A lone histidine lay on a strand of the binding site on the target, ribonuclease T1 from Aspergillus, beside loops rich in glycine and proline. A 70-residue minibinder faced this surface with its second and third helices. All structures and outcomes described here came from computer models, and none was tested in the laboratory.

Target sequence: MLFNFKSIFLLVLAANAYASPISTAGDTALETRILEARAQYKDVDCNGKVFKADTLRSSISKAREVQGLKDQKKPGYSYPKPYGNDGGKMFPGASGLYEYPLNSPVYSGKGIPGSYRVIMTSNYGYKGALLHKGGNTFQKCINVEDKKKQEEEDAKKKKEESDRQSKEAKEANERKKHGKGGKR

Starting binder: NLIAKFAGGDLTDDQFAEVARMRDRVDDMIHSVEFKIAKAKKNGSPAYDYYKARMASLETMYLQLEALLD

Computed backbone of the complex, before any changes:
């Protein structure tokens, strides 16, 4: 029967065909905007808890949905809600920020919010992720790639320091041998 | 008391706002207790079990208040 799933699929294909051949430049521009929007999301590490880029994106999409429910005068929702930006210290130069709980799976708008937050602009632009440290104190989550880079730099510095200390000890011992050759 | 007072009925606008404020206050208390749990765990404090029990009570209270707002 043409009313079934195949008929719906053919309708969607016909709509896509209208968009495809005539709006090829429009489809490319839309793809570019989607890719650019997704590129802002990176996996984050919140003091040992990792959230995937897709979870961050989905949490913002859910925040938009739940805000729509709040706008329909369904006032039982606490989130999304304004984020004070710790007096501008957390995200310098940013204002009009909002927070939504960051969970895996994605926070539905109900239940215990937990300690993690995704931060967004009034236009649902991703700004970052935060961890509650207690009370009204927050800590930024760190991009996993940046954390890996920092750990590699720290390991390199430790190796360089260890190598330098070993070299200095060896040179000091060699100087003692030259200066104390008959004594030892 | 607020939960028991409103358990069976529709809320007035003022009662709804009060329950919502209480839910948000309980959330703030949860964050405070979560910090104390993390500190007690790091320090090996015997208060860890006390704070864990307090957290369970606060989470229960949060969910009860939220149910009144649905």

Each design was made from the best one so far, the incumbent, and compared with it.

The first design changed the binder's isoleucine 30 to methionine and phenylalanine 35 to tryptophan, both on helix 2. Ile30 had no steady contact, and Phe35 lay against the target's Gly134. Probably, the pair left the binder holding the target more tightly, and it became the incumbent. Met30 reached the target's Ile112, and Trp35 rested on its Lys133. Both plausibly buried more surface, though their contributions could not be separated.

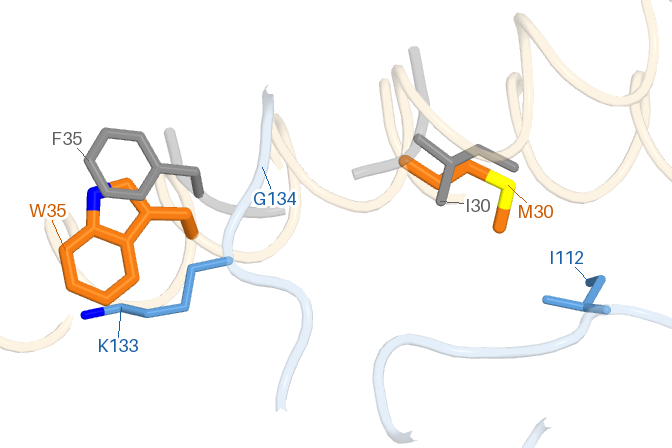
Isoleucine 30 to methionine and phenylalanine 35 to tryptophan near the target's Ile112, Lys133 and Gly134, with old side chains gray, new ones orange and target residues blue. The close-ups each come from a single predicted structure, whose polar contacts are dashed; the description keeps to bonds found in a majority of the models.

Next, the binder's histidine 31 on helix 2 went to asparagine. His31 had hydrogen-bonded to the target's Ser115 and touched its His132. Predicted binding got better, and the mutation was kept. Asn31 preserved those contacts, while the binder's Asp28 newly met the target's Gly134 and hydrogen-bonded to the Gly135 backbone. A smaller polar side chain may have let the helix settle closer.

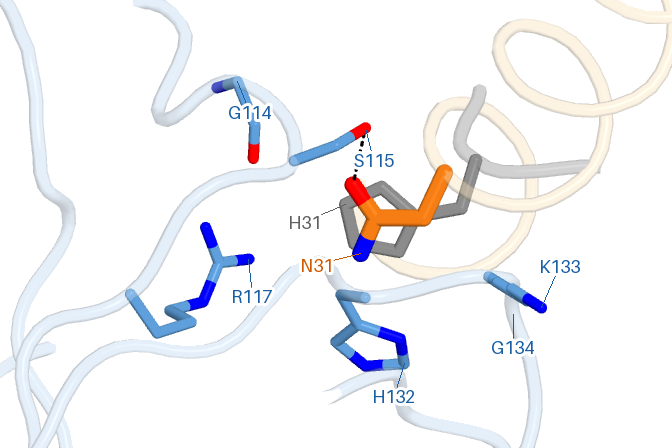
Histidine 31 to asparagine near the target's Ser115 and His132.

The third design changed the binder's phenylalanine 16 to arginine and tryptophan 35 to aspartate. Phe16, on helix 2, had covered the target's Pro75 and Gly76, and Trp35 by now lay across its Leu131 and Lys133. Modelled binding deteriorated sharply. No reliable bound arrangement emerged, perhaps because charges had replaced two aromatic contacts at once.

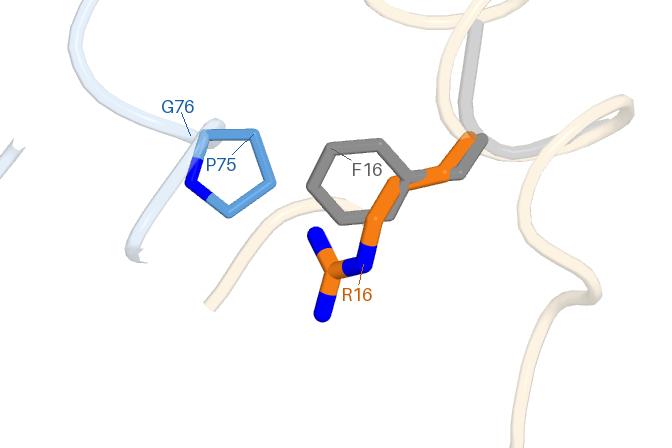
Phenylalanine 16 to arginine, laid onto the incumbent's pose near the target's Pro75 and Gly76.

On helix 3, the binder's glutamate 66 went to aspartate. Glu66 had touched the target's Lys110 and hydrogen-bonded to the Gly111 backbone. This probably left the binder holding far less tightly. Asp66 kept the hydrogen bond and even formed a salt bridge with Lys110, but the binder shifted, bringing its Leu69 against the target's Gly76. The shorter side chain may have reached its partners only at the expense of the overall fit.

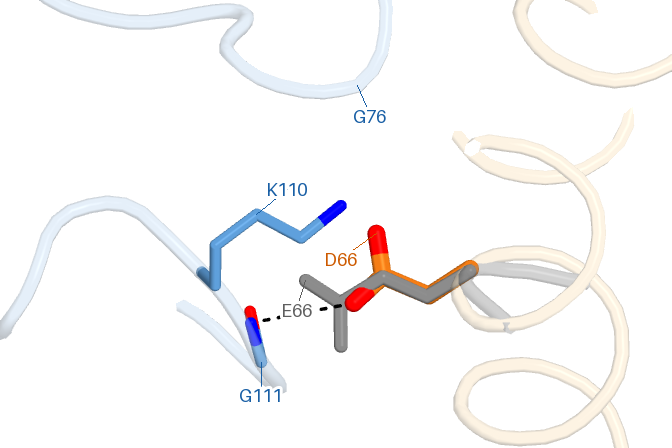
Glutamate 66 to aspartate near the target's Lys110 and Gly111, with the old binder laid onto the new pose.

The fifth design changed the binder's phenylalanine 16 to lysine and asparagine 31 to leucine. Phe16 had rested on the target's Pro75 and Gly76, and Asn31 had sat against its Ser115 and His132. Here, predicted binding got worse. Lys16 found no steady partner, and Leu31 could not hydrogen-bond to Ser115. The binder also lost Asp27's salt bridge to the target's Arg117 and Asp28's hold on Gly134 and Gly135. Either mutation could have contributed.

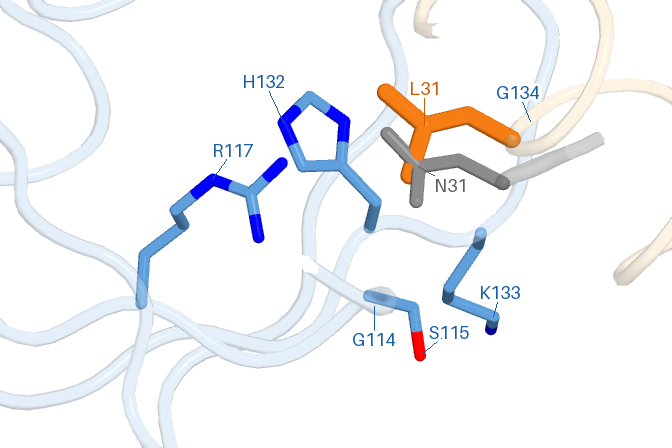
Asparagine 31 to leucine near the target's Ser115, Arg117 and His132.

Then the binder's tryptophan 35 went to aspartate and glutamate 59 to lysine. Trp35 had covered the target's Leu131 and Lys133, while Glu59, on helix 3, had leaned on its Ile112. Computed binding deteriorated greatly, and the binder could not be placed with confidence. Loss of the large ring was a likely cause, but the charge reversal was not tried separately.

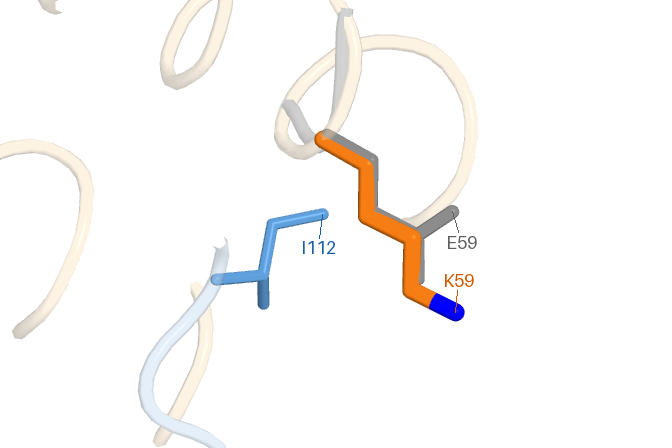
Glutamate 59 to lysine, laid onto the incumbent's pose near the target's Ile112.

The seventh design changed the binder's asparagine 31 to leucine alone, replacing the amide that hydrogen-bonded to the target's Ser115. The binder probably held less tightly. Leu31 still touched the target's Ser115 and His132, but the hydrogen bond vanished, along with the same Asp27 and Asp28 contacts as in the fifth design. Leucine is close to asparagine in size, so polarity seemed to matter here.

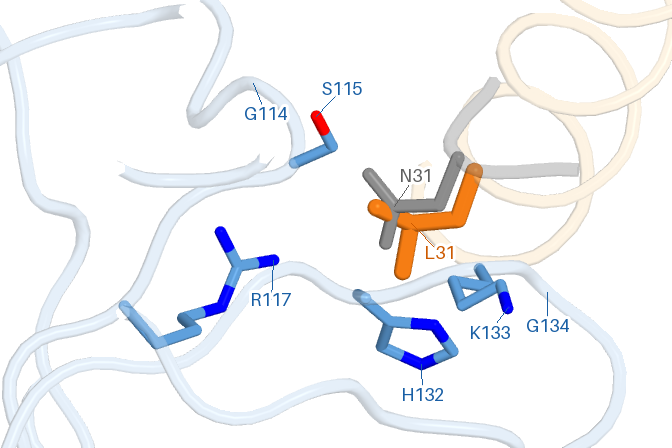
Asparagine 31 to leucine as a single mutation, near the target's Ser115, His132 and Gly134.

The binder's asparagine 31, lodged against the target's Ser115 and His132, then went to phenylalanine. Predicted binding got worse. The ring also reached the target's Arg117 and Gly134 but offered no hydrogen bond. The binder's Asp27 lost the target's Pro113, and Asp28 lost Gly134 and Gly135. Extra nonpolar contact apparently did not repay these losses.

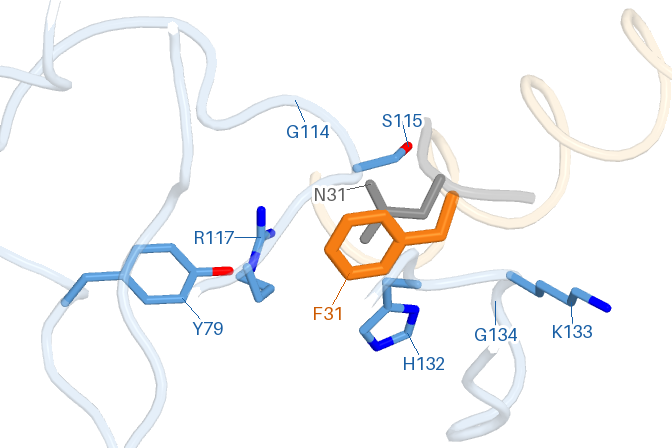
Asparagine 31 to phenylalanine near the target's Ser115, Arg117, His132 and Gly134.

The ninth design changed the binder's aspartate 27 to methionine and asparagine 31 to tyrosine. Asp27, on helix 2, had hydrogen-bonded to the target's Tyr79, touched Pro113 and paired with Arg117, while Asn31 had bonded to Ser115. Modelled binding deteriorated severely. Tyr31 hydrogen-bonded to Arg117, but Met27 kept only Pro113. The binder's Phe16, Arg23 and Asp24 each lost a contact with the target's loop from Pro75 to Ser78, suggesting that the disturbance had spread along the helix.

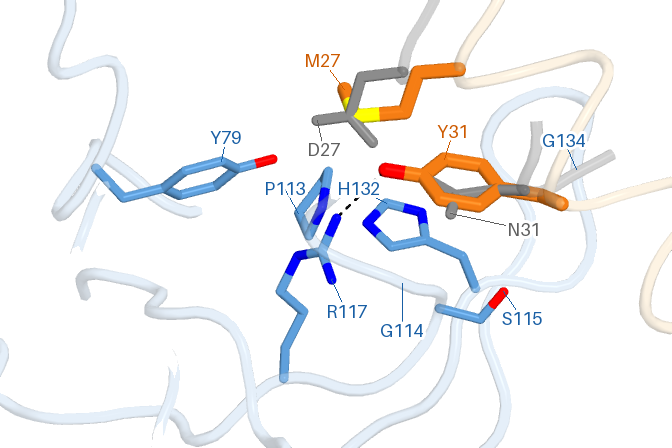
Aspartate 27 to methionine and asparagine 31 to tyrosine near the target's Tyr79, Pro113 and Arg117.

Next, the binder's arginine 23 on helix 2 went to valine. Arg23 had hydrogen-bonded to the backbone of the target's Gly76 and lain against its Ser78. The binder probably held far less tightly, and no dependable complex was found. Valine has neither the reach nor the side-chain donors to serve that backbone, which likely explained the result.

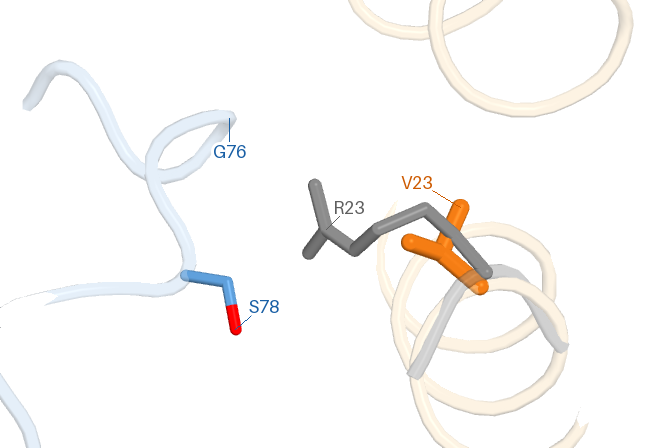
Arginine 23 to valine, laid onto the incumbent's pose near the target's Gly76 and Ser78.

The eleventh design changed the binder's tryptophan 35 to histidine and leucine 63 to isoleucine. Trp35 had spanned the target's Leu131 and Lys133, and Leu63, on helix 3, had touched its Ile112. Predicted binding got much worse, with the binder's position left uncertain. Histidine offers less nonpolar surface and isoleucine suits helices less well, so either could have been responsible.

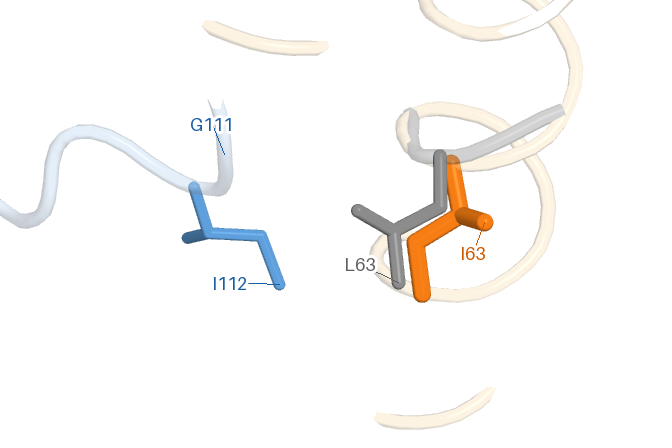
Leucine 63 to isoleucine, laid onto the incumbent's pose near the target's Gly111 and Ile112.

Then the binder's aspartate 27 went to histidine and tryptophan 35 to glutamine. Asp27 had engaged the target's Tyr79, Pro113 and Arg117, and Trp35 its Leu131 and Lys133. Computed binding deteriorated steeply, and no trustworthy arrangement appeared. Giving up both a charge pair and a broad ring was presumably too costly.

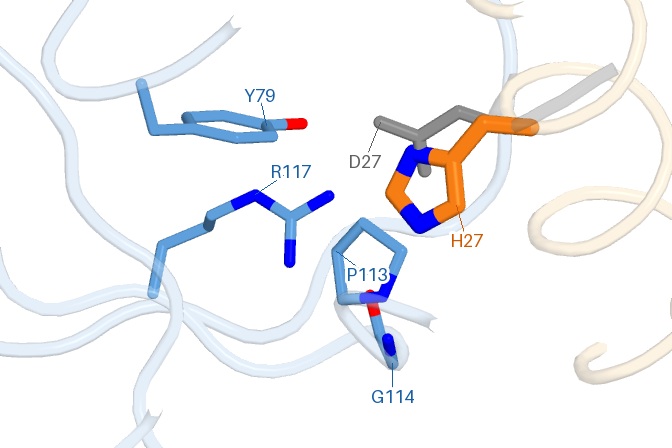
Aspartate 27 to histidine, laid onto the incumbent's pose near the target's Tyr79, Pro113 and Arg117.

The thirteenth design changed the binder's arginine 23 to threonine and aspartate 27 to asparagine. Arg23 had held the target's Gly76 and Ser78, and Asp27 its Tyr79, Pro113 and Arg117. The binder probably held far less tightly, and its placement was unresolved. Threonine was likely too short, and asparagine cannot form a salt bridge, though neither was tried alone.

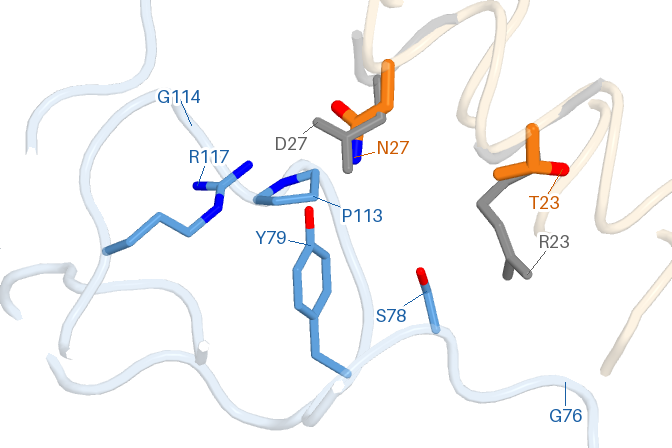
Arginine 23 to threonine and aspartate 27 to asparagine, laid onto the incumbent's pose near the target's Gly76, Tyr79 and Arg117.

On helix 2, the binder's asparagine 31 went to glutamine and glutamate 34 to lysine. Both had hydrogen-bonded to the target's Ser115. Predicted binding got far worse. The binder docked differently, with Gln31 meeting the target's Asn103 and Ser104, and Lys34 its Asn103 and Pro105. Changing both partners of Ser115 may have undone the original fit.

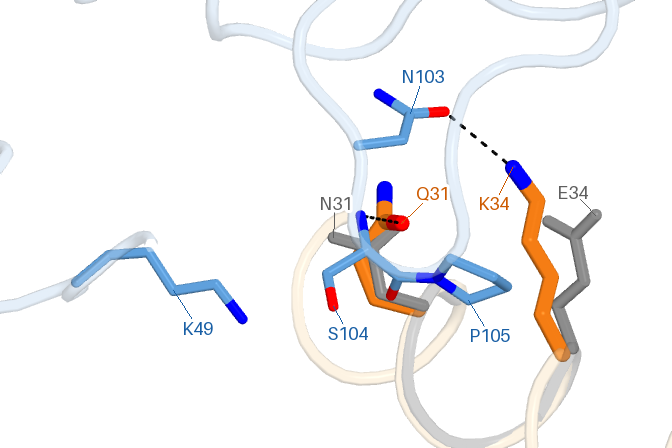
Asparagine 31 to glutamine and glutamate 34 to lysine near the target's Asn103, Ser104 and Pro105, with the old binder laid onto the new pose.

The fifteenth design changed only the binder's tryptophan 35 to glutamine, replacing the ring over the target's Leu131 and Lys133. Modelled binding deteriorated drastically, leaving no credible complex. This mutation sufficed on its own, suggesting that the leucine and the lysine's hydrocarbon stem needed a broad nonpolar partner.

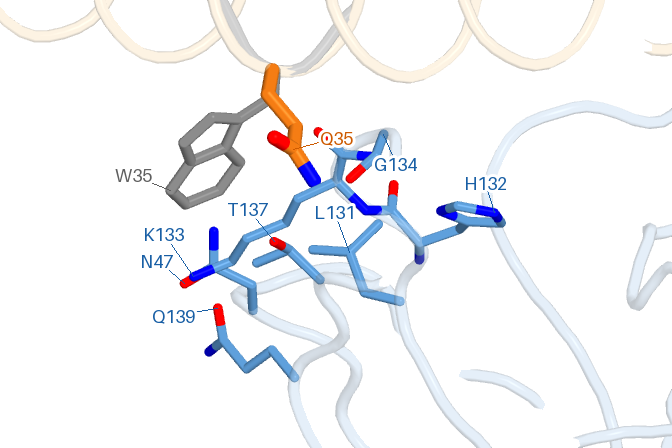
Tryptophan 35 to glutamine, laid onto the incumbent's pose near the target's Leu131 and Lys133.

Next, the binder's asparagine 31 went to serine and alanine 38 to methionine. Asn31 had touched the target's Ser115 and His132, while Ala38, on helix 2, had no steady contact. The pair probably left the binder holding far more tightly, and it became the incumbent. Ser31 hydrogen-bonded to His132, Met38 reached the target's Leu131, and the binder's Asp27 nestled against Tyr79. A compact polar group and added nonpolar cover could both have helped.

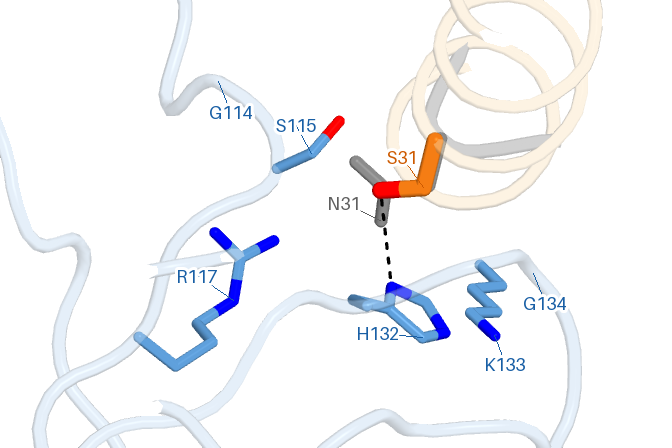
Asparagine 31 to serine near the target's Ser115 and His132.

The seventeenth design changed the binder's serine 31 to leucine and tryptophan 35 to tyrosine. Ser31 had bonded to the target's His132, and Trp35 had covered its Leu131 and Lys133. Predicted binding got much worse. Leu31 made no hydrogen bond, and Tyr35 kept only Lys133. The binder's Asp27 lost its Arg117 salt bridge and its snug fit against Tyr79, and Asp28 left Gly134. This echoed the earlier leucine designs, although the smaller ring may have shared the blame.

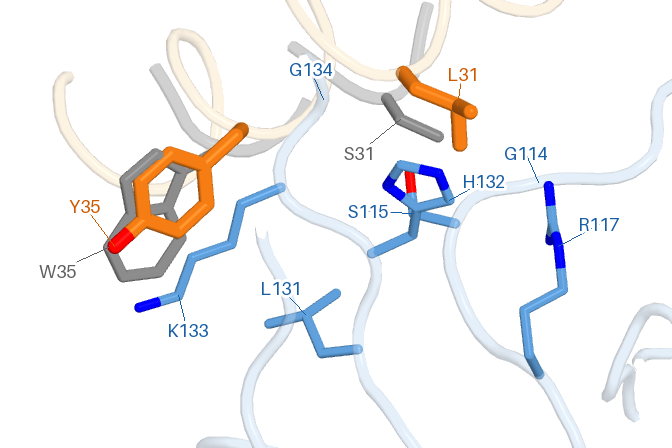
Serine 31 to leucine and tryptophan 35 to tyrosine near the target's Leu131, His132 and Lys133.

The best design overall was the sixteenth, carrying Met30, Ser31, Trp35 and Met38. It had a confidently modelled interface and was predicted to bind far better than the start.

Final binder: NLIAKFAGGDLTDDQFAEVARMRDRVDDMMSSVEWKIMKAKKNGSPAYDYYKARMASLETMYLQLEALLD

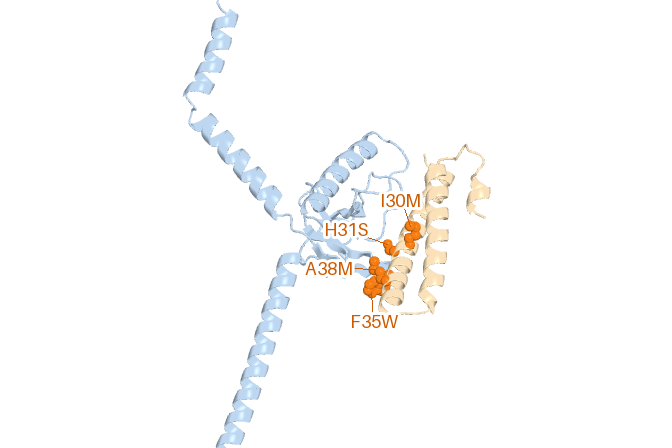
The final complex, with the target pale blue, the binder pale orange and side chains that differ from the start as orange spheres.

For this target, the predictions favored a binder with a small polar residue at position 31, beside the target's Ser115 and His132, and tryptophan at 35, over Leu131 and Lys133. They favored the long Arg23 for the Gly76 backbone and glutamate at 66 for Lys110 and Gly111. Support for methionines at 30 and 38, against Ile112 and Leu131, came only from paired mutations, as did that for the acidic Asp27 facing Tyr79 and Arg117 and the aromatic Phe16 on Pro75. The binder's Asp24, Asp28, Tyr62 and Asp70 also made contacts but were never varied. The predictions argued against nonpolar or bulky residues at 31, smaller polar ones at 35, and shorter side chains at 23 or 66, even when the charge was preserved.